User: My target is TsaE, a bacterial protein involved in making the tRNA modification threonylcarbamoyladenosine, and I have a 67-residue minibinder.

Target: MRVFSSSEEETLKIGELIGRNLRGAEVICLIGPLGAGKTTLIRGIAKGMGLLEGYQVRSPTFTLINEYPTEKGLLIHADLYRVKELDLEEFMGRGVLVVEWGEGLQVCTCTIRIEIWQEGRVLDFSECEELATALSYGKAC

Starting binder: QEQELKEFFKEEAEKYKKESSDDVESVIIKLSKLYLKKARKATPKERELYEEFVEEVVEELLEEEER

Co-folded model of the target and the binder:
């Protein structure tokens, strides 16, 4: 399933739908070029999981990993842009792990590919069919 | 004590440089582990401060690598 997003606000809403449908142990890998909206999608996911007050999702480009408390448990946000290898095994099972730049990781249970298309984005859920089904029920145009 | 925290991260980065034979990626990974350990015991405001200090230290490391 492929979903078109025409704006940052729409990408946030798609993320929120994802977050509302997470069970708490998924490993979501986000693949797409710089500026494709990966972090925007993750901000939406955090909101959908019920991010606790006082926390703001930021790309962990320099810290590599940030952990966020949510009503649905821990959200672990990793960014592999700057490092060739980072051991993520210690985070498995501690919460939802969302990995930016995680191409080819064996730990991914769900992969979402984001393409820049004209003035919008295409989010490809072909490697994430369970969330694709949830998005079909929750998305109101 | 923000100045003391920033200096702490800088001092640890110098230790990590020696341990890692100046391999910047290894230093960044070690700083990440240090950050997480402190962030797990921190308030949201303290955590933002730790993020800022790690970012500053990493940026300095990358600038030194380029020079």
């Amino acid at each position: 399933m492929r979903v078109f997003s025409s704006s940052e606000e729409e990408t946030l809403k798609i993320g929120e739908l994802i977050g509302r449908n997470l069970r708490g142990a998924e490993v979501i890998c986000l693949i797409g070029p710089l500026g494709a909206g990966k972090t925007t999608l993750i901000r939406g996911i955090a909101k959908g999981m019920g991010l606790l007050e006082g926390y703001q999702v930021r790309s962990p480009t320099f810290t590599l990993i940030n952990e966020y408390p949510t009503e649905k448990g821990l959200l672990i946000h990793a960014d592999l842009y700057r490092v060739k290898e980072l051991d993520l095994e210690e985070f498995m099972g501690r919460g939802v792990l969302v990995v930016e730049w995680g191409e080819g990781l064996q730990v991914c249970t769900c992969t979402i590919r984001i393409e820049i298309w004209q003035e919008g984005r295409v989010l490809d859920f072909s490697e994430c069919e369970e969330l694709a089904t949830a998005l079909s029920y929750g998305k109101a145009c | 004590q923000e100045q003391e925290l920033k200096e702490f991260f800088k001092e640890e980065a110098e230790k990590y440089k020696k341990e890692s034979s100046d391999d910047v990626e290894s230093v960044i990974i070690k700083l990440s582990k240090l950050y997480l350990k402190k962030a797990r015991k921190a308030t949201p405001k303290e955590r933002e401060l730790y993020e800022e200090f790690v970012e500053e230290v990493v940026e300095e490391l990358l600038e030194e690598e380029e020079r």

Where does it sit?

Model: Its second and third helices cover the target's I65–Y68 strand, nearby loops bearing Y55, R58, F62, T63, L64 and R82, and helical F91. All structures and binding outcomes here are predicted, not measured.

User: Compare each mutant of the binder with the best design so far. If V54I+L62I were made, would binding suffer?

Model: No, it is predicted to hold steady. In helix 3, I54 meets target T63 as valine does, while I62 sits closer to target F62 and R82. The chemistry hardly changes, and the starting design stays.

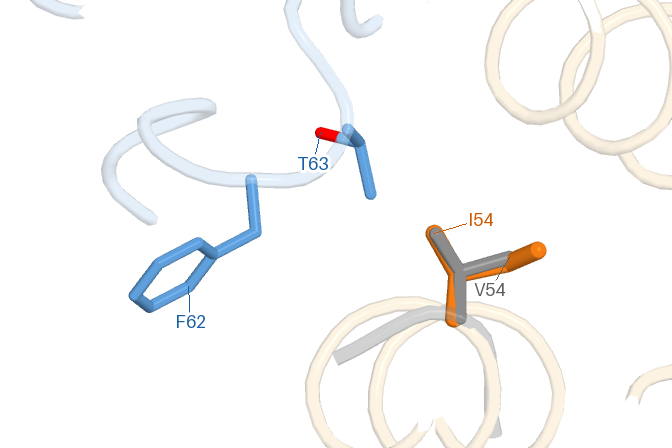
V54I beside target F62 and T63, with the old side chain gray, the new one orange and target residues blue. In every panel, a dashed line is a polar contact in that particular model; the discussion ignores those that don't recur across predictions.

User: Is R47L bad news for binding?

Model: Neither good nor bad, by prediction. Leucine loses arginine's hydrogen bond to the target's E67 backbone but still lies against target Y55 and Y68, suggesting that bond is dispensable. It is not kept.

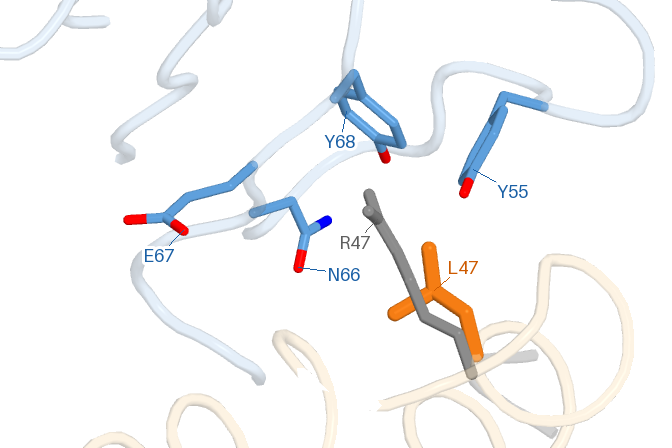
R47L with target Y55, E67 and Y68.

User: What happens to binding in the I29K+L36M+E51D+E59H mutant?

Model: It likely goes down. In helix 2, K29 trades contact with target L86 for a hydrogen bond to the E85 backbone, and M36 misses target E67. In helix 3, shorter D51 loses the salt bridge to target R58, and H59 leaves target F62. No single loss can be blamed.

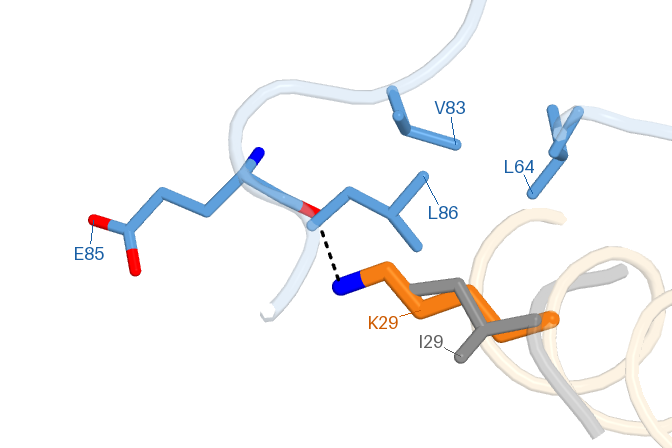
I29K with target V83, E85 and L86.

User: Could I28Q weaken the interaction?

Model: Unlikely; it is predicted to strengthen it. Glutamine keeps this helix 2 position's contact with target L64 and adds hydrogen bonds to the backbone of target T61 and F62. Its amide probably satisfies polar loop atoms that isoleucine cannot. This becomes the best design so far.

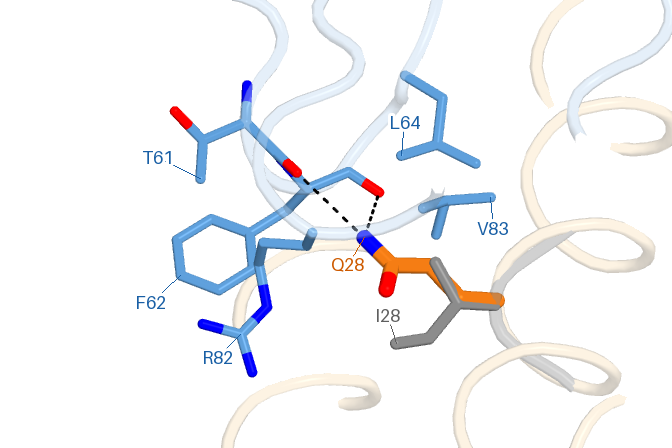
I28Q with target T61, F62 and L64.

User: Would you expect E25R+I29V+L36M+E55K to loosen the binder's hold?

Model: No, the predicted hold is unchanged. R25 still touches target V83, and K55 target F62. Smaller V29 retains target L86 but loses V83, while M36 retains target I65 and F91 but loses E67. The main hydrophobic contacts survive, which may explain the tolerance. None is carried forward.

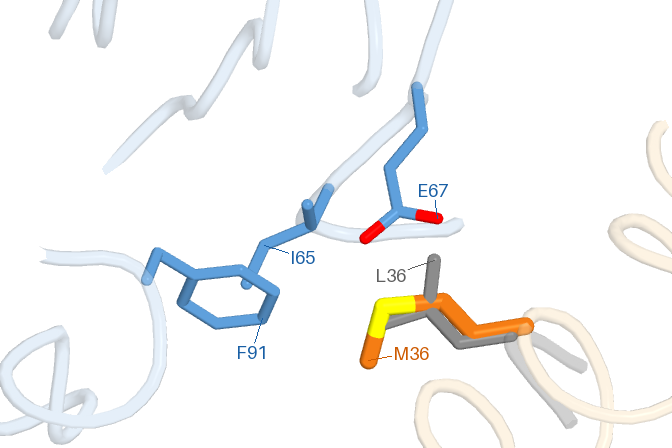
L36M with target I65, E67 and F91.

User: If I29Y+S32W were made, would binding suffer?

Model: Yes, severely, according to the prediction, which finds no reliable binding arrangement. Binder I29 normally nestles against target V83 and L86, while little S32 touches target L64 and hydrogen-bonds to the T63 backbone. Bulky rings probably crowd this close approach, though either could be responsible.

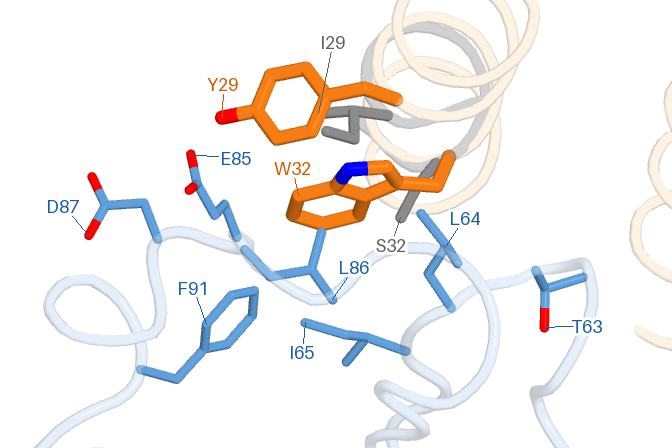
S32W and I29Y with target T63, L64, L86 and F91.

User: Is R47I+V54F bad news?

Model: Yes, predicted binding falls. I47 keeps target Y55 but loses E67 and Y68, while F54 reaches target F62 as well as T63. Despite some new contacts elsewhere, binder Q28 loses its bond to target T61, binder Y35 its bond to target N66, and binder L36 its contact with target I65. The pair may nudge helix 2 out of place.

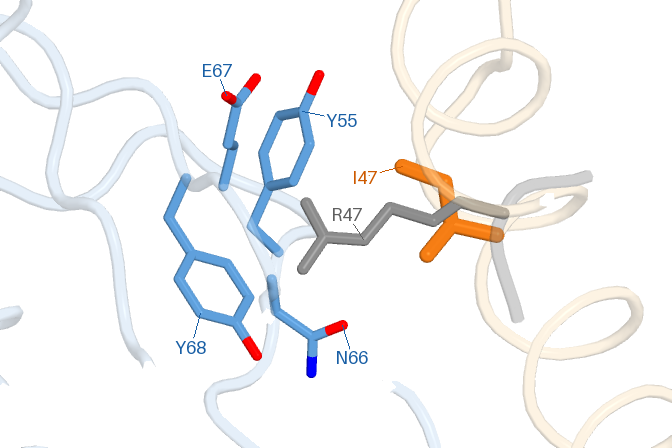
R47I with target Y55, E67 and Y68.

User: What happens with E55K+L62D?

Model: Binding likely goes up. K55 lies against target F62 as glutamate does. D62 turns a simple contact with target R82 into a salt bridge, and binder Q28 now hydrogen-bonds to that arginine too. Charge pairing is a plausible cause, though neither replacement is tested alone. Both join the best design so far.

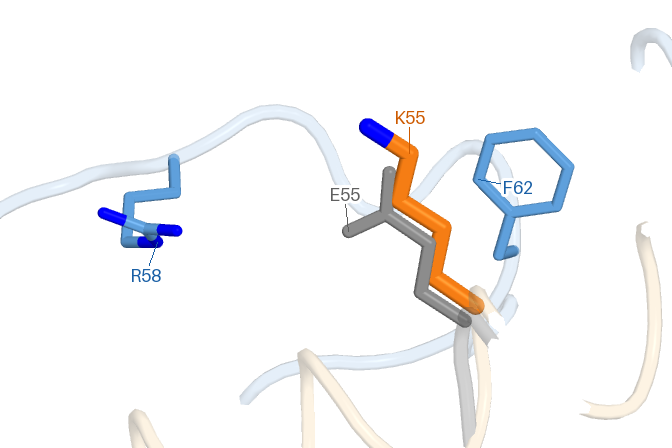
E55K with target R58 and F62.

User: Could L36A+R47L weaken the interaction?

Model: Yes, it likely weakens it greatly. Alanine is too short to reach target I65, E67 and F91 as L36 does. L47 keeps target Y55 but loses the E67 backbone bond. Since R47L alone is neutral in the starting design, the missing bulk at binder position 36 is the likelier cause.

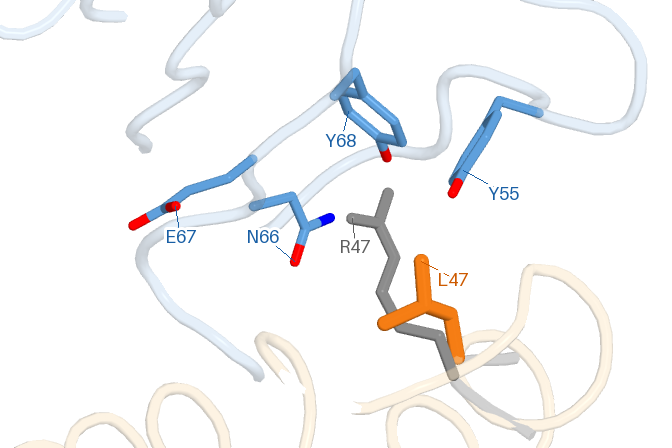
R47L with target Y55, N66 and E67.

User: Would you expect Q28K+R47K to loosen the hold?

Model: Yes, it is expected to loosen. K28 gives up glutamine's hydrogen bonds and its contact with target L64, and puts a positive charge near target R82, which probably repels it. K47 also loses the bond to target E67, so blame may be shared.

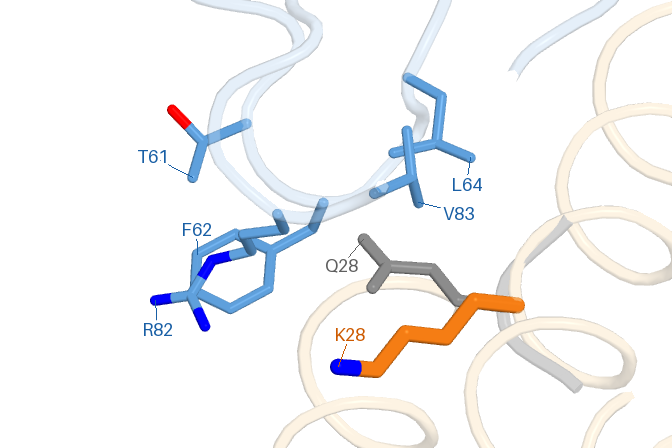
Q28K with target T61, F62, L64 and R82.

User: If E51Q were made, would binding suffer?

Model: No, it should hold steady in the model. Glutamine stays against target T63 but gives up the salt bridge to target R58, so that bridge seems to add little. The best design so far stands.

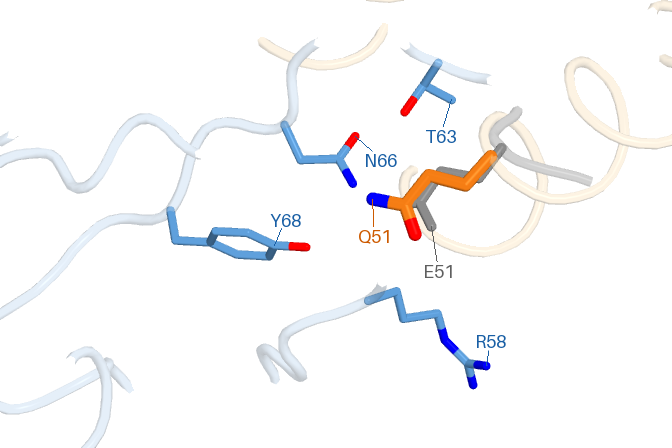
E51Q with target R58 and T63.

User: Is Q28F+P44N+R47W+K55Y bad news?

Model: Yes, very bad for predicted binding, with no trustworthy placement of the binder. F28 cannot make glutamine's hydrogen bonds, N44 replaces a proline resting on target G54 and Y55, and positions 47 and 55 bring large rings toward target Y55 and F62. Their separate effects are unknown.

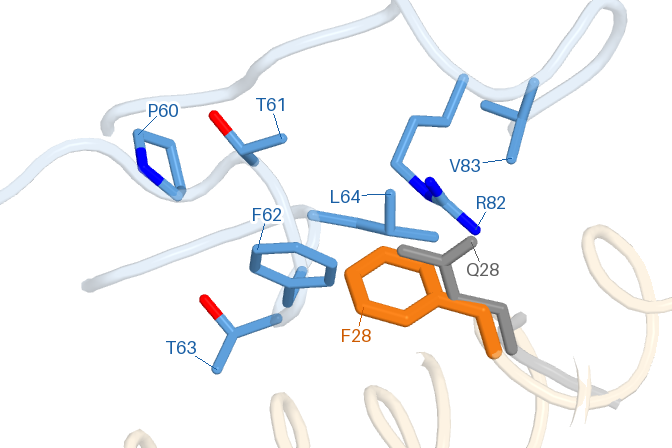
Q28F, overlaid on the earlier design's pose, with target T61, F62 and R82.

User: What happens with Q28R+E51Q+V54R+K55P?

Model: Binding likely drops sharply, and the model settles on no convincing complex. R28 would bring positive charge near target R82, R54 replaces a compact contact with target T63, and proline may disrupt helix 3. E51Q, harmless alone, is the least likely culprit.

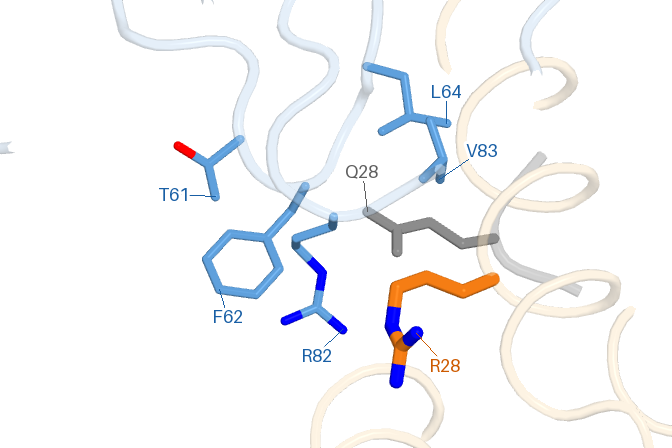
Q28R, overlaid on the earlier design's pose, with target T61, F62 and R82.

User: Could K6R+E7Q+R47Q+E51S weaken the interaction?

Model: Unlikely; predicted binding stays similar. Binder positions 6 and 7, in helix 1, make no lasting target contact. Q47 only grazes target Y55 and E67, and S51 only grazes target R58 and T63. The contacts do not explain why these losses cost so little. Nothing is kept.

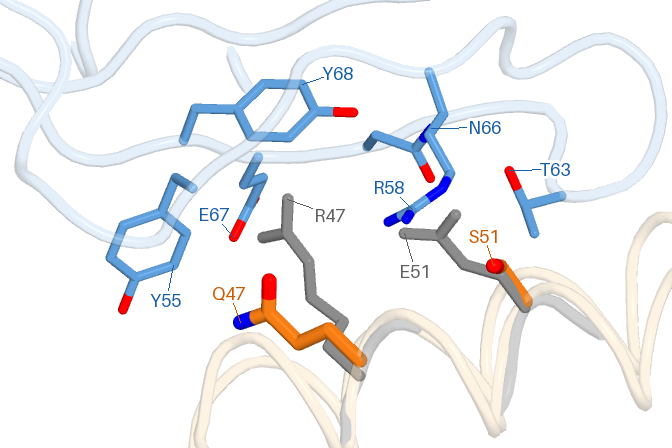
R47Q and E51S with target Y55, R58, T63 and E67.

User: Would you expect K6R+R47M+E51Q+E52D to loosen the hold?

Model: No, it is predicted to tighten. Flexible M47 exchanges the bond to target E67 for a fit along Y55, N66 and Y68. Q51 hydrogen-bonds to target R58 and N66. D52 takes over the R58 salt bridge from a position that previously makes no steady contact, and the binder's E48 backbone also bonds to R58. R6 stays off the interface. As E51Q alone is neutral, the gain probably needs its neighbours. All four enter the best design so far.

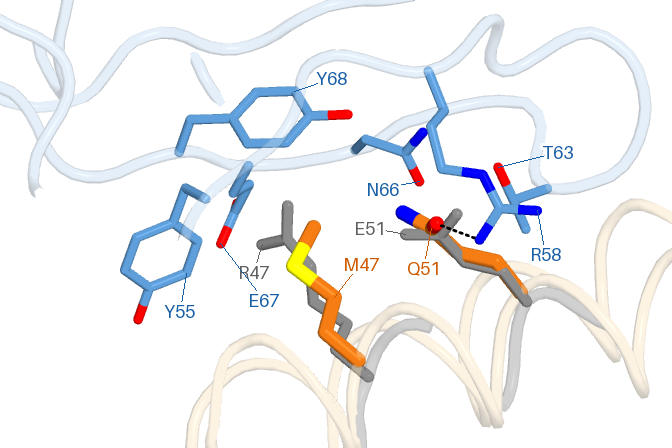
R47M and E51Q with target Y55, R58, N66 and Y68.

User: If L5A were made, would binding suffer?

Model: No, predicted binding holds steady. Neither side chain engages the target from this helix 1 position, and leucine stays.

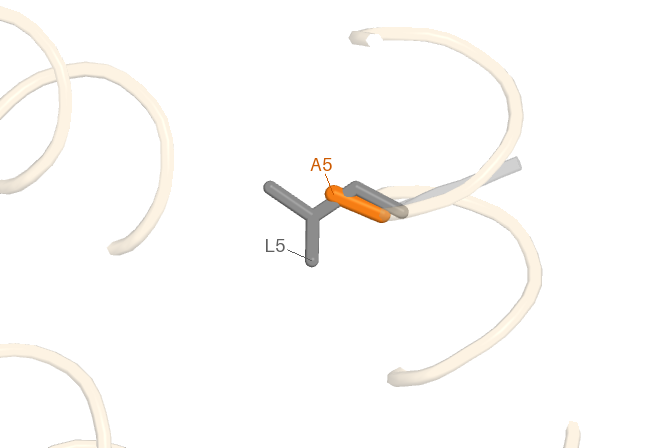
L5A, with no target residue close enough to draw.

User: Which design is best overall, and what does this target want?

Model: The best carries K6R+I28Q+R47M+E51Q+E52D+E55K+L62D. Its modelled interface is confident, and its predicted binding is far better than the starting design's.

Final binder: QEQELREFFKEEAEKYKKESSDDVESVQIKLSKLYLKKARKATPKEMELYQDFVKEVVEELDEEEER

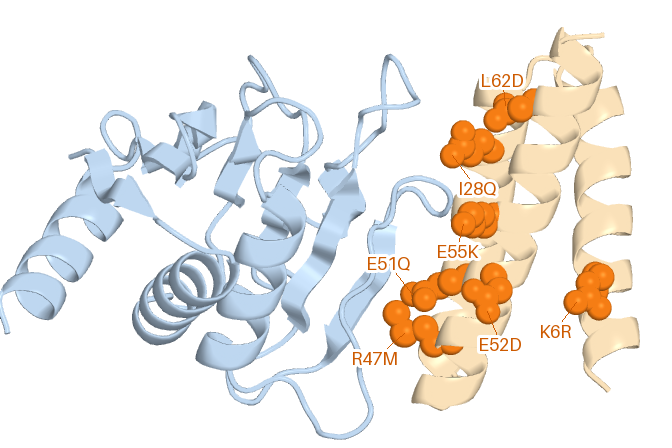
The final complex, with the target pale blue, the binder pale orange and side chains that differ from the start as orange spheres.

Model: In helix 2, the predictions favor glutamine at 28, bonding to the target's T61–F62 backbone and R82, and a sizeable hydrophobic side chain at 36 against target I65 and F91. They also support an aliphatic residue at 29 and small serine at 32, beside target L64. Binder Y35 and R40, never varied, bond to target N66 and to E67 and E90, respectively.

In helix 3, they favor, as combinations, methionine at 47 along target Y55 and Y68 with glutamine at 51 and aspartate at 52 around target R58, and lysine at 55 over target F62 with aspartate at 62 facing target R82. Position 54 suits a compact aliphatic residue against target T63.

Judging from combined replacements, they argue against positive or aromatic side chains at 28, large rings at 29 and 32 together, alanine at 36, much bulkier residues at 54 and proline at 55.